The target was an NlpE C-terminal OB domain-containing protein from Pedobacter, and the sequence used may cover only one domain of it. The antibody Fv was modelled on a site made of a short helix, the loop leading into it, and neighbouring strands and loops. Nothing was measured in a laboratory: all structures and outcomes were computed predictions.

Target sequence: MNTYKKLFIAFFATIFLLYSCSDEKKVDEKSKPTIIKGLYSFGPEIKSFTDCIENKEYWVADSAKTLELAYNNLGFEKPYTPVYIEAECHFVKSDTSINADYDSTMVVTKLIKISKEIPEGPCSQ

Starting Fv: VH: QVQLRESGPGLVKPSQTLSLTCTVSGDSVSNEFYIWNWIRQRPGRGLEWIGYILYNGYATYNPSLRSRIAISLETAKNQLSLRLSSVSAADTAIYYCARENLYGGDGFGGSHFDFWGQGTLVTVSS VL: DIQMTQSPSSLSASVGDRVTITCRASHNVDEYVNWYQQKPGKAPKLLIYAASTLQSGVPSRFSGSGSRTDFTLTISSLQPEDFAAYYCQQPFESPPTFGQGTRLEIK

In silico complex, binder last:
Amino acid sequence: MNTYKKLFIAFFATIFLLYSCSDEKKVDEKSKPTIIKGLYSFGPEIKSFTDCIENKEYWVADSAKTLELAYNNLGFEKPYTPVYIEAECHFVKSDTSINADYDSTMVVTKLIKISKEIPEGPCSQ
Amino acid sequence: QVQLRESGPGLVKPSQTLSLTCTVSGDSVSNEFYIWNWIRQRPGRGLEWIGYILYNGYATYNPSLRSRIAISLETAKNQLSLRLSSVSAADTAIYYCARENLYGGDGFGGSHFDFWGQGTLVTVSS
Amino acid sequence: DIQMTQSPSSLSASVGDRVTITCRASHNVDEYVNWYQQKPGKAPKLLIYAASTLQSGVPSRFSGSGSRTDFTLTISSLQPEDFAAYYCQQPFESPPTFGQGTRLEIK
């Protein structure tokens, strides 16, 4: 019990020091690039991605409009129909009023696969 | 070799519709690696994005102007057009068309406007 | 909308000077800031994209740096042809938005 409290205090002190350094020099909190699979939804107001395994939603930053072009090529009549994607991305904290409902933003750097047909698995439930 | 050229009336009366055409040479408006944009520069206000159109005809507009804009493609003439309805003096600006480069469609480095037309001044005055 | 705020609004400098122009985004735009040059009576010309990538054909005296919210454009040795307005622009979130511009005058 006492050892746990000492480790807990040391852990908080370490976090405080890292946080103070971040305040003086703005450091990106982006994650390592990764490949992620899930459902993409696109429309005029919302661009979102769902990780179907963790059931977690992300705002999507698509600065090169790679996802937008591919989604529009699928030819849906109305927006927000979910589609299956595989993409290379990294994550940053959401910090705008538009993406405030999402803890993290998925920054897409490469589209690997997009499909109207959702494969059998976590996203087809 | 890519060149963009805006054309249309230089003077438009208030409440009428502003209509502009951008003619593209050295590239195709149907090229999937590029998006075609309208951008304007109002006196004292700097640059403002109006909207873009995809090669398949899907258009996206600045929310501040969305109710008044229509952008379309004329692929046979290798042209895009802008219509802005119900104009006022606040719409007096130099209007540019611009090519948006998607960096090979893979998202490396984001998009940017790599070629611009020379611009055309549109004055809204009675 | 993400606002882009440039500093200074104008400056004067001599040929050979090192010039720095800053751009601050109201929100995190990751690495996605572009820089344009506009000479009087001309259309904007792309200089730099993705904060630091120099566009083909742009002289190497131009450079860019920054991430998240704070970005800079630097001209290492100012030339007479660099008299122009300079604009930053974010493509990270729709609508894309431009800074208000920085007017550079050569003395």

HC and LC mark the antibody's heavy and light chains, numbered sequentially along each sequence and not by an antibody scheme. Each trial altered the template, the best design up to that point.

At the start, HC Ile35, Tyr52 and Glu100 surrounded target Lys65, with the glutamate forming a salt bridge, while HC Leu54, Tyr55 and Leu102 gathered around target Leu69 on the helix. LC Tyr32 and Phe92 shared target Val107 on a strand.

## Trial 1: HC Y58G

HC Tyr58, in CDR-H2, rested against target Asn72. Its replacement with glycine was predicted to impair binding, so the starting design remained the template. Glycine made no steady contact, although HC Asn56 gained a hydrogen bond to target Asn72 and HC Leu102 reached target Lys65. These gains probably could not make up for a missing side chain and a more flexible backbone.

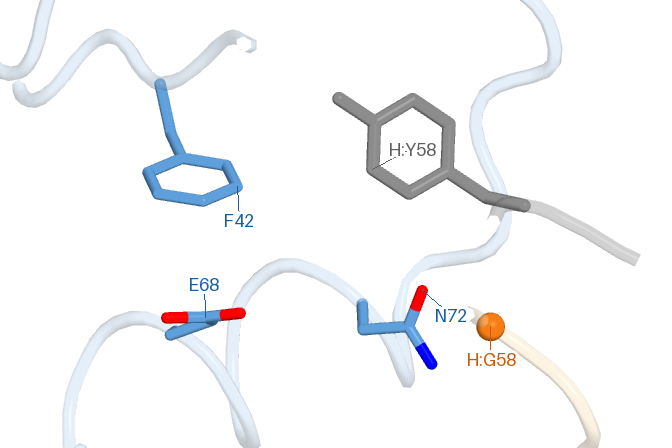
HC Y58G beside target Phe42, Glu68 and Asn72, with the old side chain in gray, the new residue in orange and target residues in blue. The close-ups each come from a single predicted structure, whose polar contacts are dashed; the text goes by what most predictions agree on, which may be fewer bonds.

## Trial 2: HC Y103E

HC Tyr103, in CDR-H3, had no steady contact with the target. With glutamate there, predicted binding was stronger, and the variant became the template. The glutamate found no partner either, but framework residue HC Arg66 gained a salt bridge to target Glu45. The effect may have been indirect, since local contacts did not explain it.

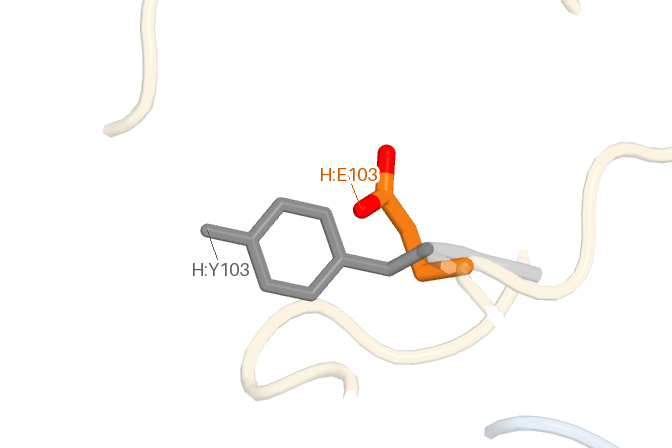
HC Y103E, with no target residue close enough to draw.

## Trial 3: LC F92L

LC Phe92, in CDR-L3, lay across target Ala61 and Val107. Leucine made predicted binding much weaker and was not kept. It touched target Ala61 and Ser63 but no longer Val107, and LC Arg68 lost contact with target Asp28. Both side chains are hydrophobic, but the broad aromatic ring probably spanned the two strand residues better.

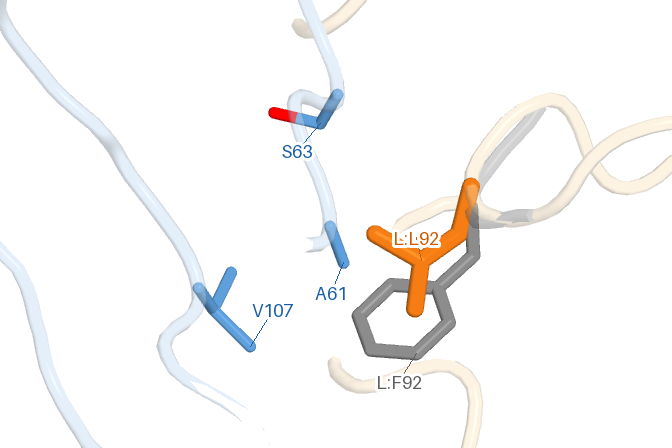
LC F92L near target Ala61, Ser63 and Val107, with the old binder laid onto the new pose.

## Trial 4: HC N56S + HC L102V

HC Asn56, in CDR-H2, only grazed target Asn72, while HC Leu102, in CDR-H3, contacted target Ala64, Lys65 and Leu69. The pair of replacements was predicted to improve binding, and both entered the template. HC Ser56 hydrogen-bonded to target Asn72, and HC Val102 retained target Ala64 and Leu69, though LC Arg68 left target Asp28. Shorter side chains may have fitted the helix more comfortably, but neither could be credited alone.

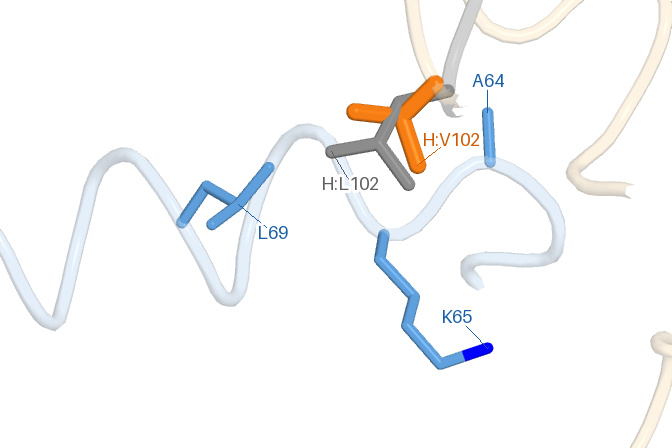
HC L102V beside target Ala64, Lys65 and Leu69.

## Trial 5: LC S52D

LC Ser52, in CDR-L2, made no lasting target contact. Aspartate left predicted binding about the same, and the template stood. The new residue also lacked a partner, so its charge was probably too remote to matter.

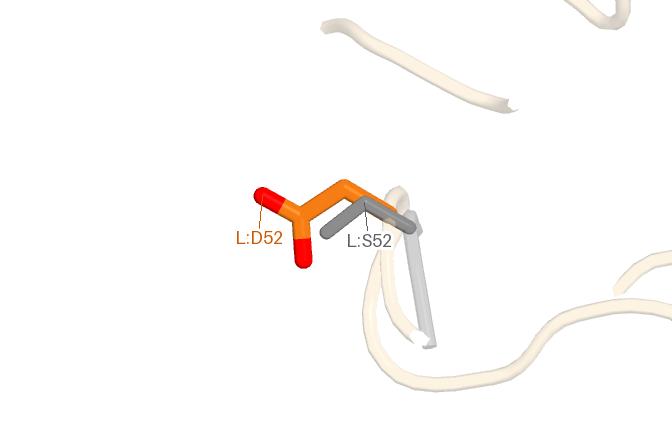
LC S52D, with no target residue near enough to show.

## Trial 6: HC L54D

HC Leu54, in CDR-H2, sat against target Leu69 and Asn72. Aspartate was predicted to impair binding severely and was discarded. The complex could not be modelled with confidence, so no new contacts could be read. A likely cause was the cost of putting a water-loving carboxylate against a hydrophobic leucine.

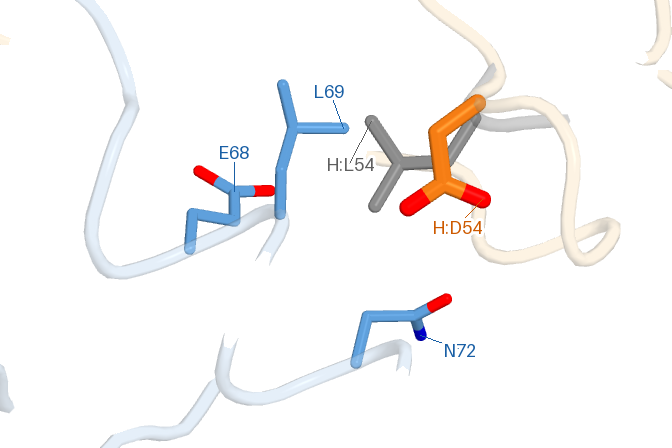
HC L54D laid onto the earlier design's pose, near target Glu68, Leu69 and Asn72.

## Trial 7: HC G110T + HC S111M

In CDR-H3, HC Gly110 brushed target Ser63 and Ala64. HC Ser111 hydrogen-bonded to the backbone of target Ser63 through both its backbone and its hydroxyl, touched target Ala64 and bonded to target Lys65. Predicted binding was weaker after the double replacement, which was dropped.

HC Thr110 merely skimmed target Ala64, as HC Met111 did target Ser63 and Lys65, although the LC Pro91 backbone gained a hydrogen bond to target Ser63. Losing the serine's bonds was a plausible cause, but replacing the flexible glycine may also have mattered.

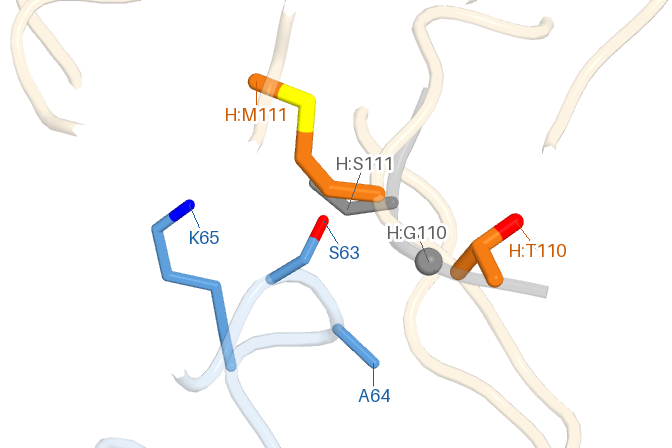
HC G110T + HC S111M beside target Ser63, Ala64 and Lys65.

## Trial 8: HC G105T + HC F108Y

Within CDR-H3, HC Gly105 had no steady partner and HC Phe108 lightly touched target Thr109. These replacements made little difference to predicted binding and were not adopted. The threonine just reached target Lys110 and Leu111, and the tyrosine stayed in light contact with target Thr109. Such glancing contacts probably buried little surface.

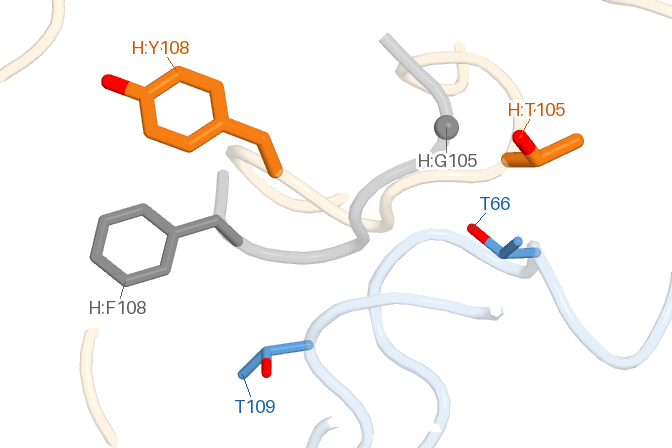
HC G105T + HC F108Y near target Thr66 and Thr109.

## Trial 9: HC T60R + HC S111F

HC Thr60, in CDR-H2, grazed target Glu68, while HC Ser111 held the target loop from Ser63 to Lys65. Predicted binding became far weaker, and the template was retained. No reliable pose emerged. A phenyl ring may have been too bulky for the serine's place and could not supply its hydroxyl, though the arginine's share was unknown.

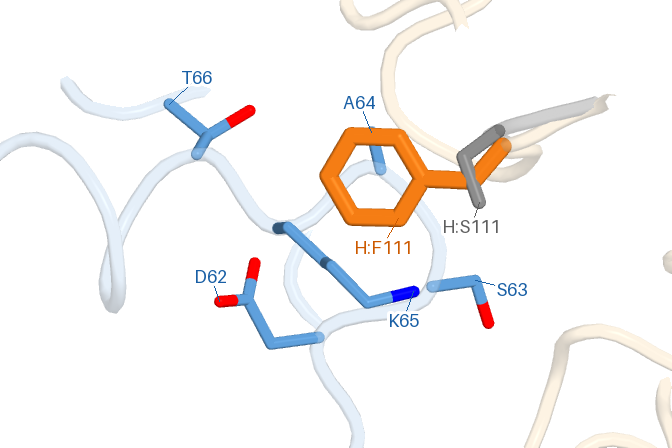
HC S111F laid onto the earlier design's pose, beside target Asp62 through Thr66.

## Trial 10: HC Y58R

In this template, HC Tyr58 leaned on target Phe42. Predicted binding was essentially unchanged with arginine, so tyrosine stayed. The arginine hydrogen-bonded to target Asn72 and the backbone of target Phe76, while LC Ile2 lost contact with target Thr96. Unlike glycine, a long polar side chain could apparently trade one useful contact for another.

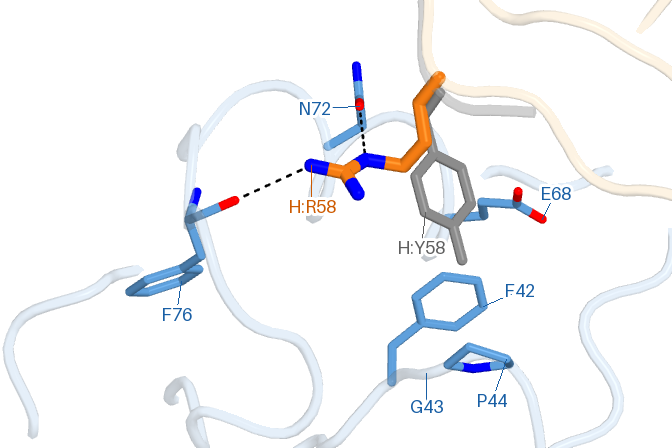
HC Y58R among target residues including Phe42, Glu68, Asn72 and Phe76.

## Trial 11: HC Y58H + HC V102R

HC Tyr58 contacted target Phe42, and HC Val102 nestled against target Ala64 and Leu69. Together, the replacements were predicted to impair binding, and neither was kept. Histidine scarcely reached target Asn72. Arginine preserved the valine's partners, but HC Ile35 lost target Leu69 and HC Ser111 lost its backbone-to-backbone bond with target Ser63. The long arginine may have displaced its neighbours, although the histidine could also have contributed.

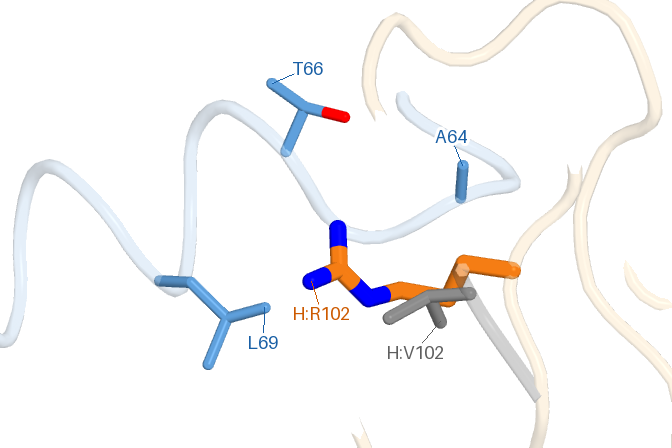
HC V102R near target Ala64, Thr66 and Leu69, with the old binder laid onto the new pose.

## Trial 12: HC F33Y + HC V102L

HC Phe33, in CDR-H1, had no steady contact, whereas HC Val102 met target Ala64 and Leu69. This combination gave weaker predicted binding and was set aside. The tyrosine found no partner, the restored leucine only brushed the valine's two, and HC Ile35 lost target Leu69. This suggested that compact valine fitted better, although no trial changed that position alone.

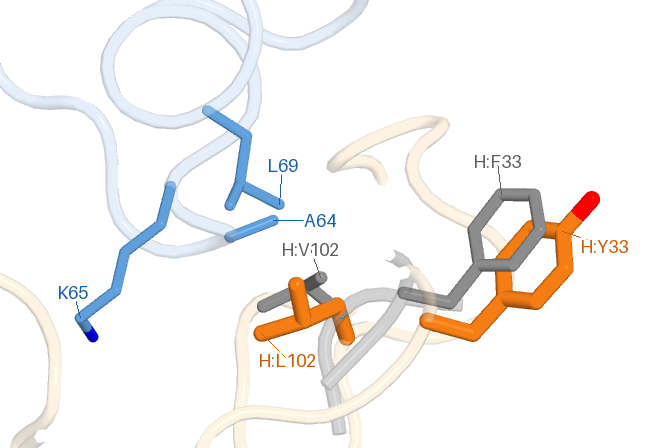
HC F33Y + HC V102L with target Ala64, Lys65 and Leu69.

## Trial 13: LC P91T

LC Pro91, in CDR-L3, made marginal contact with target Ser63. Threonine was predicted to improve binding and joined the template. Its backbone hydrogen-bonded to target Ser63, while LC Asn28 lost a backbone bond to target Asp95. Removing the proline ring may have let CDR-L3 settle more favorably against the target loop.

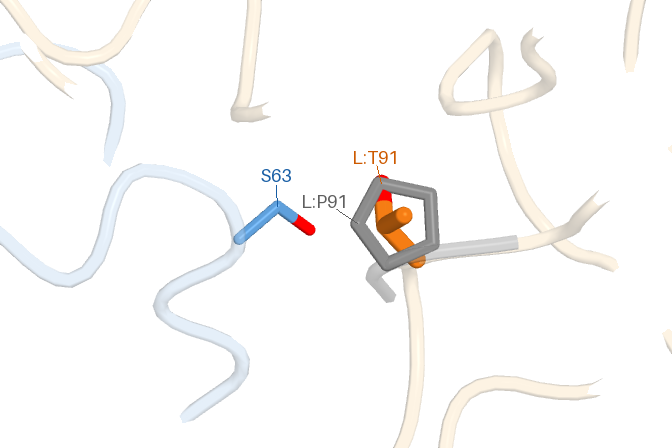
LC P91T beside target Ser63.

## Trial 14: LC N28R

LC Asn28, in CDR-L1, now only skimmed target Val92 and Asp95. With arginine, predicted binding was weaker, so asparagine remained. The arginine lay against target Val92 and the LC Phe92 backbone gained a hydrogen bond to target Ser63, but LC Ile2 lost target Thr96. These mixed changes did not clearly explain the result.

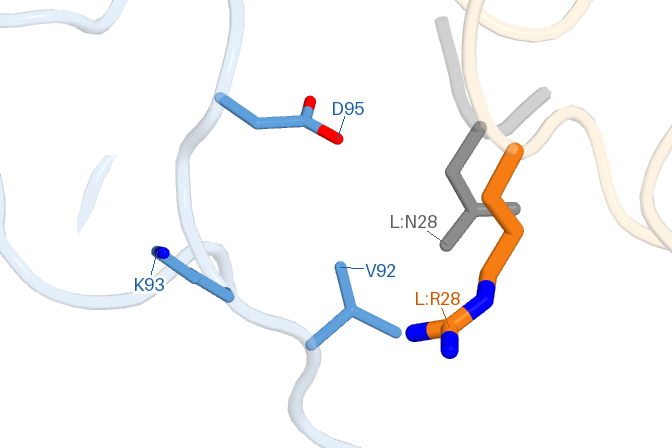
LC N28R near target Val92, Lys93 and Asp95.

## Trial 15: LC S52D

LC Ser52, still without a steady partner, was replaced again on the newer template. No appreciable change in binding was predicted, and serine stayed. Aspartate again made no lasting contact, consistent with a position outside the interface.

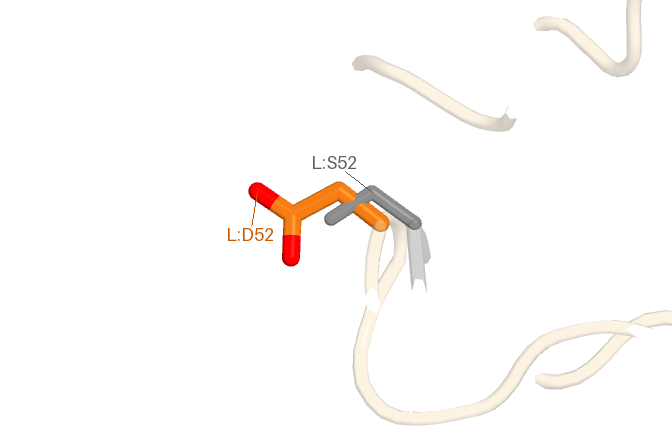
LC S52D, with no target residue within drawing range.

## Trial 16: HC Y58R + LC S94P

HC Tyr58 rested on target Phe42, and LC Ser94, in CDR-L3, brushed target Ile98. Predicted binding held roughly level, leaving the template as it was. Arginine only grazed target Asn72 and Phe76 this time, and proline kept the serine's faint contact. The arginine's earlier hydrogen bonds therefore seemed not to be a dependable feature.

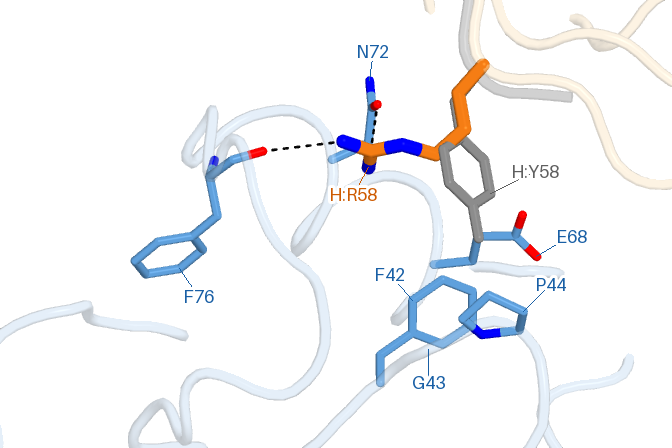
HC Y58R with nearby target residues including Phe42, Asn72 and Phe76.

## Trial 17: HC S111N + LC H27L

HC Ser111 hydrogen-bonded to the backbone of target Ser63. LC His27, in CDR-L1, lay against target Asp95 and Thr96 and bonded to the former's backbone. The replacements were predicted to impair binding greatly and were rejected.

Asparagine bonded to the backbones of target Ser63 and Ala64 and pressed against the latter, but leucine kept only packing with target Asp95. HC Ile35, HC Val102 and LC Ile2 lost target Leu69, Ala64 and Thr96, respectively. Losses across both chains probably outweighed the added hydrogen bond, though neither replacement could be singled out.

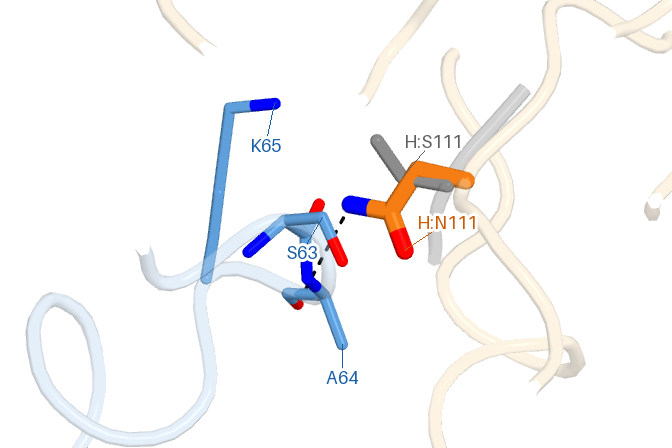
HC S111N beside target Ser63, Ala64 and Lys65.

## The resulting design

The best design was the template from trial 13, carrying HC N56S + HC L102V + HC Y103E + LC P91T. Its predicted binding was much stronger than that of the starting Fv, and its interface was modelled with confidence.

Final Fv: VH: QVQLRESGPGLVKPSQTLSLTCTVSGDSVSNEFYIWNWIRQRPGRGLEWIGYILYSGYATYNPSLRSRIAISLETAKNQLSLRLSSVSAADTAIYYCARENVEGGDGFGGSHFDFWGQGTLVTVSS VL: DIQMTQSPSSLSASVGDRVTITCRASHNVDEYVNWYQQKPGKAPKLLIYAASTLQSGVPSRFSGSGSRTDFTLTISSLQPEDFAAYYCQQTFESPPTFGQGTRLEIK

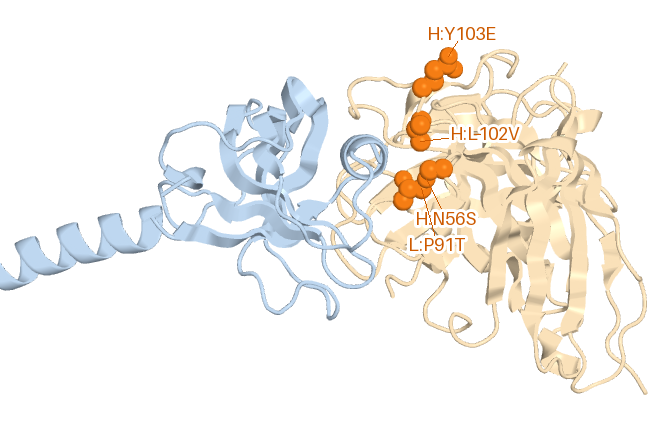
The whole final complex, with the target pale blue, the binder pale orange and side chains that differ from the start as orange spheres.

On the helix, the predictions favored hydrophobic cover for target Leu69 from HC Ile35, Leu54, Tyr55 and a compact Val102. Polar partners ringed this patch: HC Glu100 paired with target Lys65, and HC Tyr52, Ser56 and Tyr55 hydrogen-bonded to target Glu68, Asn72 and Asn73, respectively. HC position 58 accepted tyrosine or arginine, and glutamate was preferred to tyrosine at HC position 103 despite making no steady contact.

At target Ser63, the favored arrangement was a small HC Ser111 together with the backbone of LC Thr91. The strands were best covered by aromatic LC Phe92, alongside LC Tyr32. Around the edges, LC His27 held target Asp95 and Thr96, while HC Arg66 and LC Glu31 formed salt bridges with target Glu45 and Lys30.

The predictions argued against aspartate at HC position 54, glycine at HC position 58, leucine at LC position 92 and arginine at LC position 28. Enlarging HC Val102 or Ser111 also looked unfavorable, although that evidence came only from paired replacements.